Interviewer: The target is a DUF892 family protein from Geobacteraceae: MANKPIAIYLNDHLAGSVTALQILDSLLKRQTGTTLERALAELRSEIADDRRELEILMARLHIPESSTRKTAAWFSEKLYELKAQVDDPSGQLFLLEALDTLSIGIEGKALLWKALDAAAKSVHALQGMEYDYLIQRAAAQRNLVEKMRLRAARSALANGT

The starting binder is a nanobody, numbered sequentially along its chain: EVQLVESGGGVVQPGGSLRLSCVASRIIVSLSTMAWYRQTPGNQRDWLATIESTGNLFYADSVKGRFTVSRDNAKNTVYLQMNSLRPEDTALYYCRDKSNDYWGQGTLVTVSS

In silico complex, binder last:
Amino acid sequence: MANKPIAIYLNDHLAGSVTALQILDSLLKRQTGTTLERALAELRSEIADDRRELEILMARLHIPESSTRKTAAWFSEKLYELKAQVDDPSGQLFLLEALDTLSIGIEGKALLWKALDAAAKSVHALQGMEYDYLIQRAAAQRNLVEKMRLRAARSALANGT
Amino acid sequence: EVQLVESGGGVVQPGGSLRLSCVASRIIVSLSTMAWYRQTPGNQRDWLATIESTGNLFYADSVKGRFTVSRDNAKNTVYLQMNSLRPEDTALYYCRDKSNDYWGQGTLVTVSS
């Protein structure tokens, strides 16, 4: 089971969810006391819940969680690049690019749920998951991120650094 | 231990309305993600509606516009208002605390002409 395509696919997305939470932790540290803090904290909580849904599915399928870093590598590399940015004294470019990366990660999660929903039509073990809800929730999360991202863009790109 | 007790099921004619209640004990519904499901014999439980702790609402396409999920925090109760009921809505309806993965016993809704 561990080397089957479904085990690889689910573990790749699980690793991505870890990196998404790390991005949110970094954002929350920088946004303490700002108007974005509550929204980011709620988003982090929701994404952690979605990771738990994936973990429950993997346990039901008897798929062990693996510590693969390859699928999360580009998220981790992007987070490293964002933290190393020295020409961002206001932190607005970090905010914009972190939200860019997070938006991409949330869409990846939506693609996961849609792929599993499609496979569930012929794979009984995948049935019973609430893919419609999870897809709608990912869309709502991405809409929230988009609002913050465009606001950050107006600040970061219009005012310089 | 957590208990979720559904009530409000019964027999109703097509086009009618019912309001289901889910009274919770040993959890606070406003801090949990609460959801409604239904099940017909021989089938898996179908998700219908969710109210998140934040107040966000989500509905399955099959019930959108006809069903409304809500909660009363003072009564620690979650509701499902079901309007324009159809024979295919006949099922056992369950309340679930998704945050802690607890289920109620279910309440039967029968829509018959």
């Amino acid at each position: 089971m561990a080397n089957k395509p479904i085990a690889i696919y689910l573990n790749d997305h699980l690793a991505g969810s870890v990196t998404a939470l790390q991005i949110l932790d970094s954002l929350l540290k920088r946004q303490t006391g700002t108007t974005l803090e509550r929204a980011l904290a709620e988003l982090r909580s929701e994404i952690a819940d979605d990771r738990r849904e994936l973990e429950i599915l993997m346990a039901r399928l008897h798929i062990p969680e693996s510590s693969t870093r390859k699928t999360a590598a580009w998220f981790s590399e992007k987070l490293y690049e964002l933290k190393a940015q020295v020409d961002d004294p206001s932190g607005q470019l970090f905010l914009l690019e972190a939200l860019d990366t997070l938006s991409i990660g949330i869409e990846g999660k939506a693609l996961l749920w849609k792929a599993l929903d499609a496979a569930a039509k012929s794979v009984h073990a995948l049935q019973g998951m609430e893919y419609d809800y999870l897809i709608q929730r990912a869309a709502a999360q991405r809409n929230l991120v988009e609002k913050m991202r465009l606001r950050a863009a107006r600040s970061a790109l219009a005012n310089g650094t | 231990e957590v208990q979720l007790v559904e009530s409000g099921g019964g027999v109703v004619q097509p086009g009618g309305s019912l309001r289901l209640s889910c009274v919770a004990s040993r959890i606070i519904v406003s801090l949990s993600t609460m959801a409604w499901y239904r099940q017909t014999p021989g089938n898996q439980r179908d998700w219908l509606a969710t109210i998140e702790s934040t107040g966000n609402l989500f509905y399955a396409d099959s019930v959108k516009g006809r069903f409304t999920v809500s909660r009363d925090n003072a009564k620690n109760t979650v509701y499902l208002q079901m309007n324009s009921l159809r024979p295919e809505d006949t099922a056992l309806y369950y309340c679930r605390d998704k945050s802690n993965d607890y289920w109620g016993q279910g309440t039967l809704v029968t829509v018959s002409s």

How does it sit?

Designer: All structures and binding effects here are predictions, and none is measured. The nanobody meets a mostly helical, acid-rich surface. Its framework Y37 hydrogen-bonds to target E130, a loop residue that also forms salt bridges with R96 and K98 of CDR3. Binder W47, T50 and F58 gather around target Y133, and CDR2 residue E52 hydrogen-bonds to it. This starting design is our first template.

Interviewer: What does F58→P + K98→R do?

Designer: That mutant ranks far lower, with no reliable pose. Binder F58 lay across target Y133, Q136, R137 and A140. Proline cannot cover that patch and constrains the backbone, but the two mutations share the blame for now.

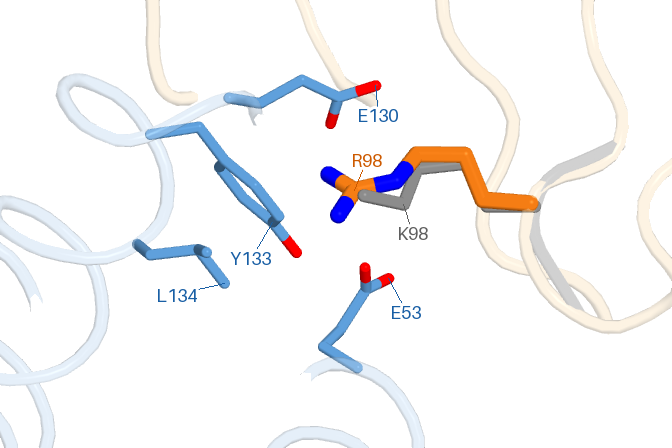
K98→R overlaid on the template's pose near target E53, E130 and Y133, with the old side chain gray, the new one orange and target residues blue. In every panel, a dashed line is a polar contact in that particular model; some don't hold up in repeat predictions, and the text doesn't count them.

Interviewer: And K98→R alone?

Designer: It is predicted to improve binding and becomes the template. Lysine paired only with target E130. Arginine's broad charged group bridges both target E53 and E130 and rests against Y133, apparently outweighing its closeness to the positive R137. That points to proline as the earlier problem.

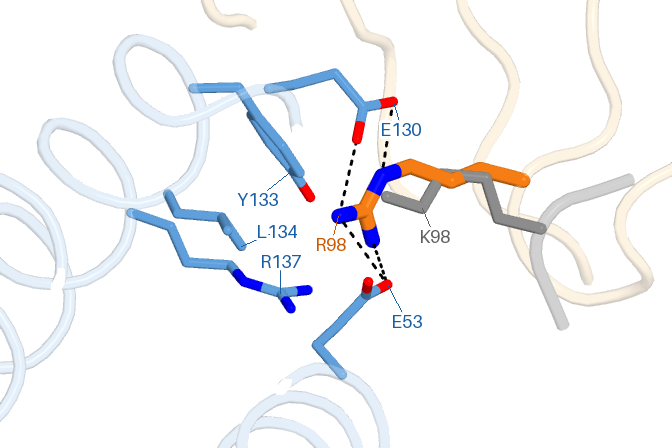
K98→R with target E53, E130, Y133 and R137.

Interviewer: What about F58→L, in CDR2?

Designer: Expect a much weaker binder. Leucine is hydrophobic too, yet the complex has no dependable placement. The target patch from Y133 to A140 probably needs the broad, flat ring.

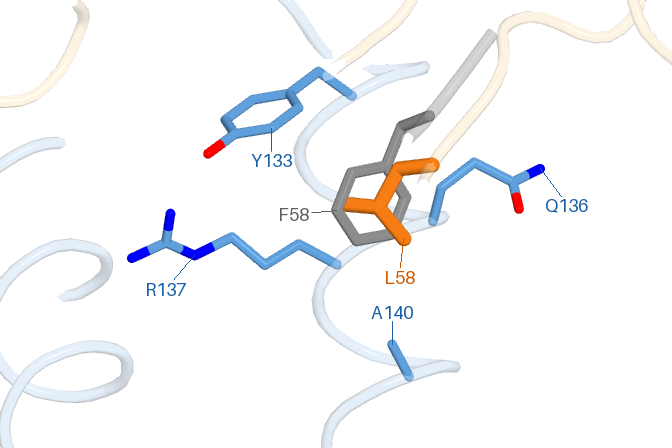
F58→L with target Y133, Q136, R137 and A140.

Interviewer: How does R98→Y fare?

Designer: It is predicted to be very harmful, leaving the pose uncertain. Tyrosine can pack and hydrogen-bond, but has no positive charge for target E53 and E130.

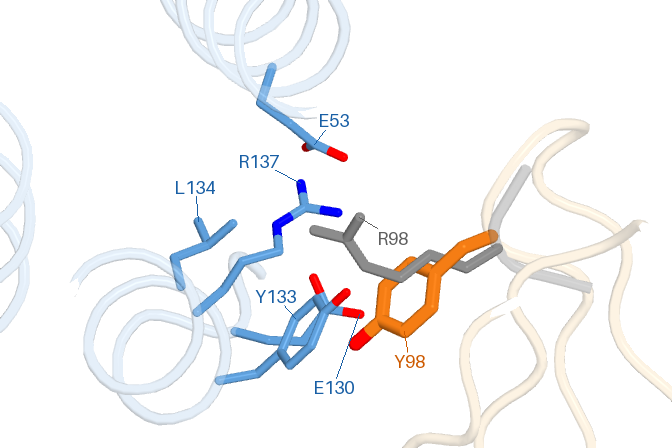
R98→Y overlaid on the template's pose by target E53, E130 and Y133.

Interviewer: And T50→I, in CDR2?

Designer: It looks harmless in the prediction, with no clear gain, so the template stays. Isoleucine leans on target Y133 as threonine did, suggesting the hydroxyl is dispensable. Elsewhere, binder F58 loses touch with target A140.

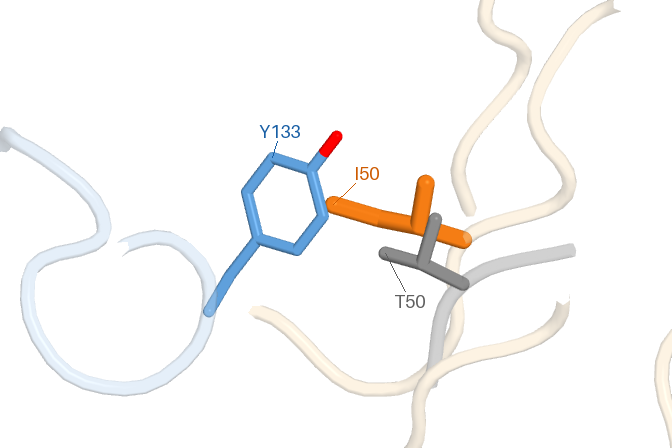
T50→I beside target Y133.

Interviewer: What happens with F58→T + Y59→F?

Designer: The mutant ranks far lower and finds no convincing pose. Binder Y59 hydrogen-bonded to target Q136 through its backbone, which phenylalanine retains, so I suspect the missing ring at 58.

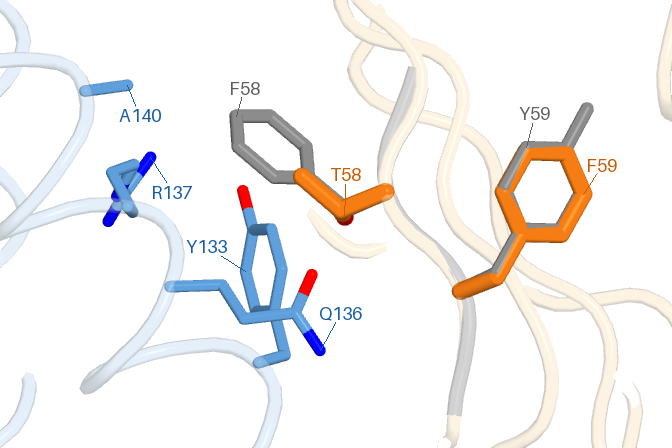
F58→T + Y59→F overlaid on the template's pose by target Y133, Q136, R137 and A140.

Interviewer: How about T50→A + Y59→H?

Designer: It ranks level with the template, which we keep. Alanine still touches target Y133, and histidine preserves the backbone bond to target Q136. Both positions seem to allow some variety.

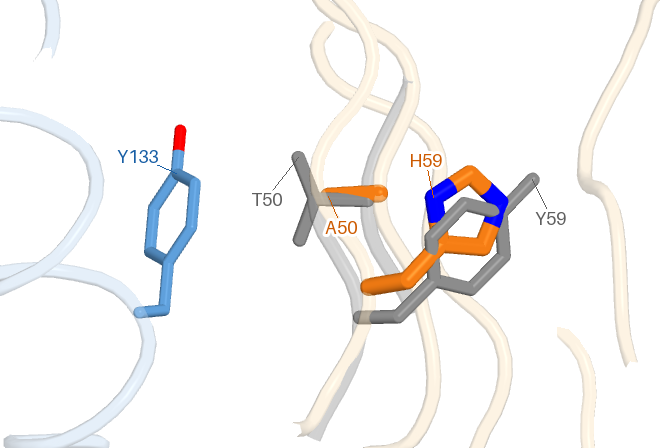
T50→A + Y59→H with target Y133.

Interviewer: What does R98→F give?

Designer: Binding is predicted to be badly impaired, with no settled pose. Like tyrosine, phenylalanine offers a ring but cannot replace the salt bridges to target E53 and E130.

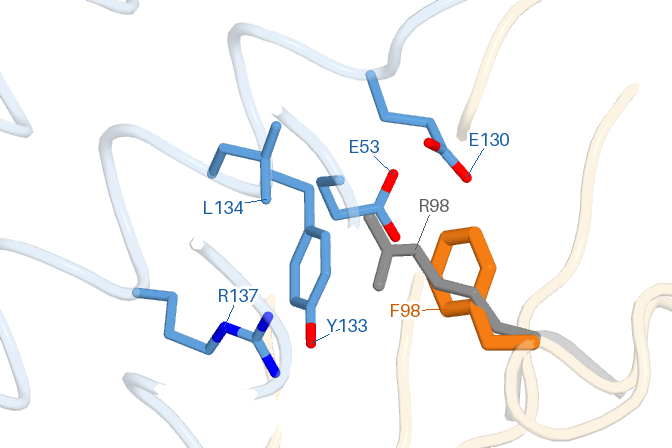
R98→F overlaid on the template's pose by target E53, E130 and Y133.

Interviewer: And E52→L + R98→K?

Designer: This is expected to be a far weaker binder, and its placement is unclear. Leucine gives up binder E52's hydrogen bond to target Y133 and salt bridge to R137, while lysine undoes the earlier gain. This mutant cannot separate the two effects.

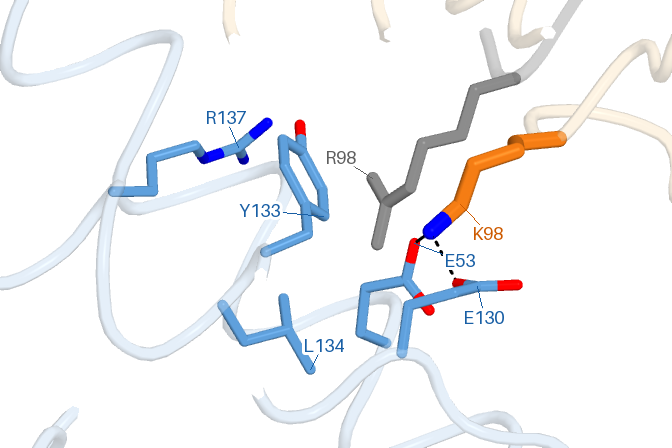
R98→K with target E53, E130, Y133 and R137.

Interviewer: What about E52→P?

Designer: It ranks far lower, without a trustworthy pose. The links to target Y133 and R137 cannot form, and proline may also distort CDR2 at this position.

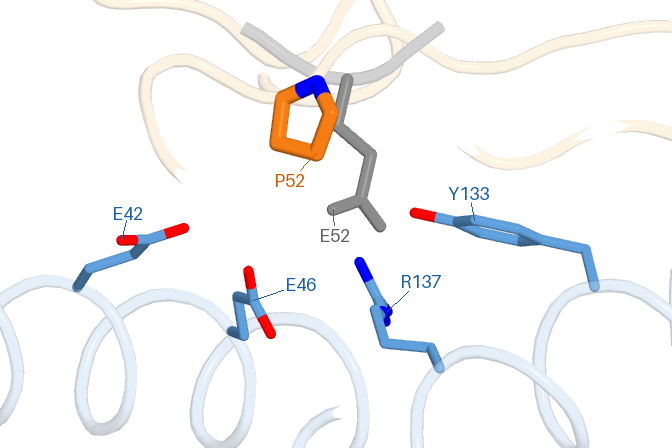
E52→P with target E42, E46, Y133 and R137.

Interviewer: How does T50→I + E52→L do?

Designer: The pair is predicted to be helpful and becomes the template. Binder I50 stays against target Y133. Binder E52 had useful polar contacts but sat near the like charge of target E46, and leucine now packs against that residue. Relieving the repulsion plausibly outweighs the lost bonds. Since T50→I alone changed little, leucine seems important, though it may need isoleucine alongside.

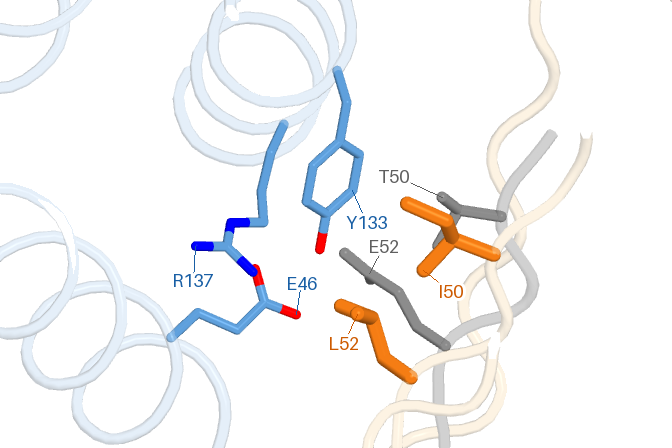
T50→I + E52→L with target E46, Y133 and R137.

Interviewer: And I50→T + T54→S?

Designer: That ranks lower. Threonine at 50 still meets target Y133, while serine at 54, in CDR2, only grazes target E42, where threonine had packed. Either smaller side chain could be responsible.

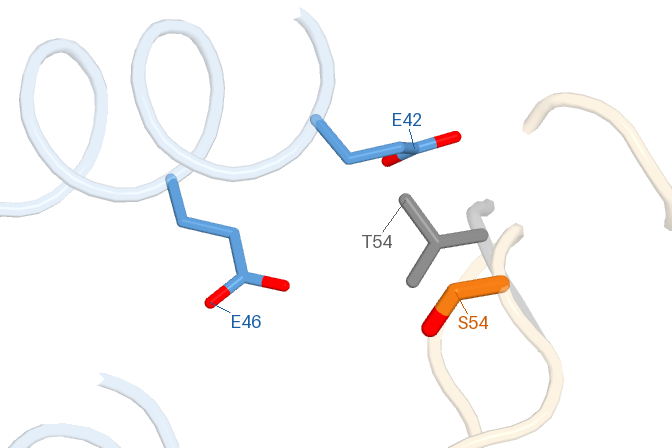
T54→S with target E42 and E46.

Interviewer: What comes of L52→T + R98→Y?

Designer: The prediction is severely impaired binding and no clear pose. The mutant removes both the leucine against target E46 and the charge between target E53 and E130. R98→Y was very damaging alone, so we learn little about threonine.

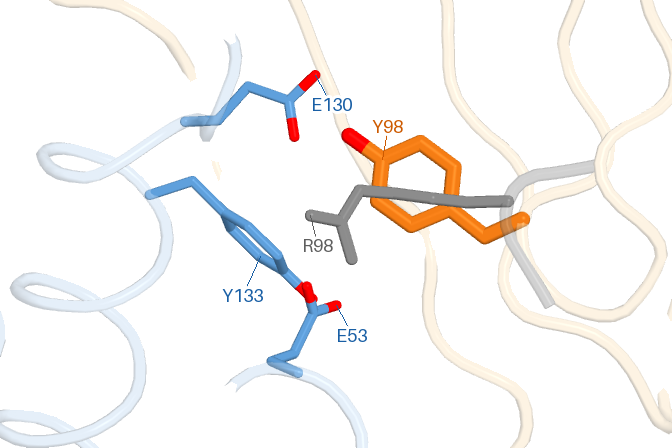
R98→Y overlaid on the template's pose by target E53, E130 and Y133.

Interviewer: How about T54→N + F58→V?

Designer: It ranks far lower, with no reliable docking. Binder T54's contact with target E42 may suffer, but valine's inability to span target Y133 to A140 would fit the other replacements of F58.

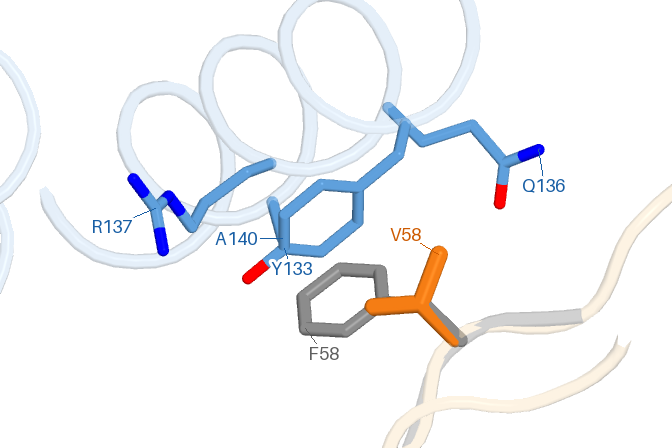
F58→V overlaid on the template's pose by target Y133, Q136, R137 and A140.

Interviewer: And S53→P + T54→S?

Designer: This is expected to be a stronger binder, and it becomes the template. Binder position 53 has no lasting target contact before or after, and serine 54 packs against target E42 as threonine did. The contacts don't explain the gain. Proline might steady the CDR2 loop, but neither mutation is isolated.

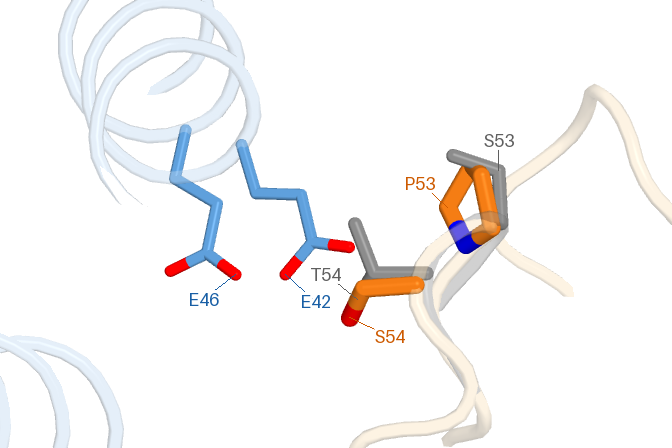
S53→P + T54→S with target E42 and E46.

Interviewer: What does I50→T + R98→K do?

Designer: It is predicted to be very harmful. Lysine keeps salt bridges to target E53 and E130 but loses the packing on Y133, which threonine 50 still touches. Binder W47 also loses a hydrogen bond to target D132, and binder D61 comes near that same acid. Charge alone may be insufficient at 98, though the change at 50 could contribute.

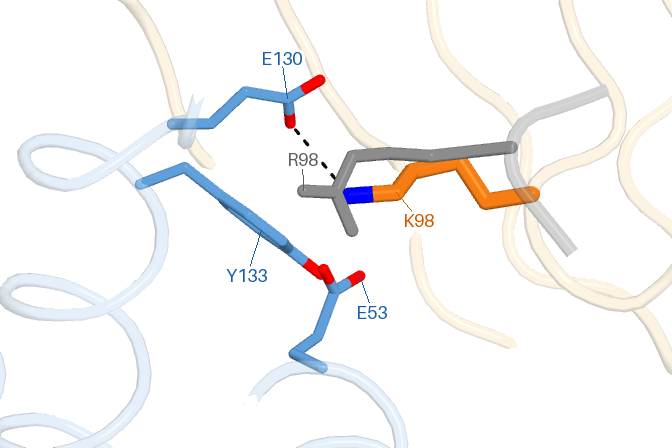
R98→K with target E53, E130 and Y133.

Interviewer: What about Y59→W + R98→S?

Designer: The mutant ranks far lower and has no well-defined pose. Tryptophan could in principle keep the backbone bond to target Q136. Serine is too short and uncharged to bridge target E53 and E130, making it the likelier cause.

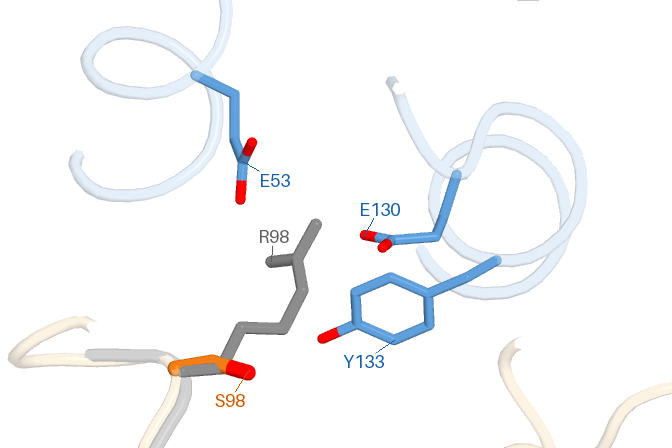
R98→S overlaid on the template's pose by target E53, E130 and Y133.

Interviewer: And Y59→M + R96→K?

Designer: Together they are predicted to impair binding. Methionine retains the backbone bond to target Q136, but lysine 96 no longer holds target E130, and binder R98 loses its packing on target Y133. I suspect R96 helps organize these CDR3 contacts, although its mutation isn't isolated.

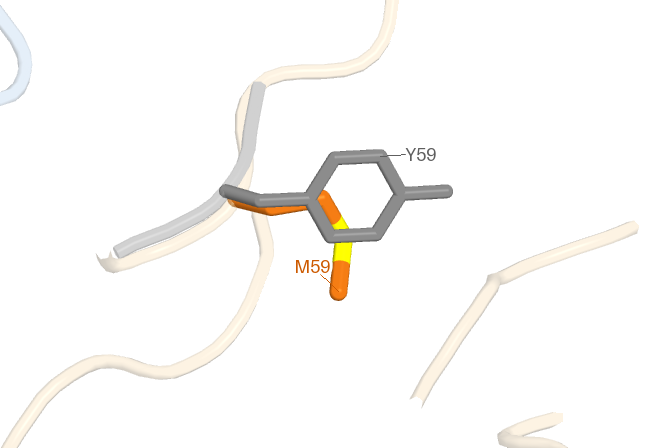
Y59→M, with no target residue close enough to be drawn.

Interviewer: Which design is best overall?

Designer: The one carrying T50→I + E52→L + S53→P + T54→S + K98→R. It ranks far higher than the start, with a confidently predicted interface: EVQLVESGGGVVQPGGSLRLSCVASRIIVSLSTMAWYRQTPGNQRDWLAIILPSGNLFYADSVKGRFTVSRDNAKNTVYLQMNSLRPEDTALYYCRDRSNDYWGQGTLVTVSS

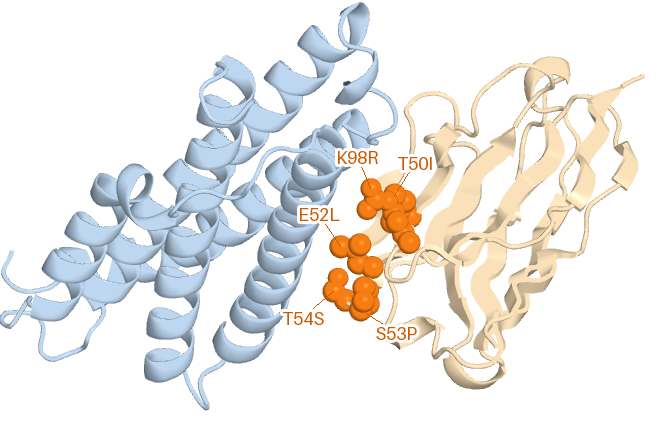
The whole final complex, target pale blue and binder pale orange, with side chains that differ from the start as orange spheres.

Interviewer: So what does this target want from a binder?

Designer: The predictions favor arginine at binder position 98, bridging target E53 and E130 while packing on Y133, and phenylalanine at 58, covering Y133, Q136, R137 and A140. They favor keeping binder R96 on target E130. Framework Y37 and W47 support that region, though neither was varied.

In CDR2, they favor leucine at 52 against target E46, together with isoleucine at 50 against Y133, and the pairing of proline 53 with serine 54. Position 59 bonds through its backbone, so its side chain appears less critical. They argue against smaller, nonaromatic residues at 58, uncharged residues at 98 and proline at 52, and suggest caution about replacing either CDR3 arginine with lysine.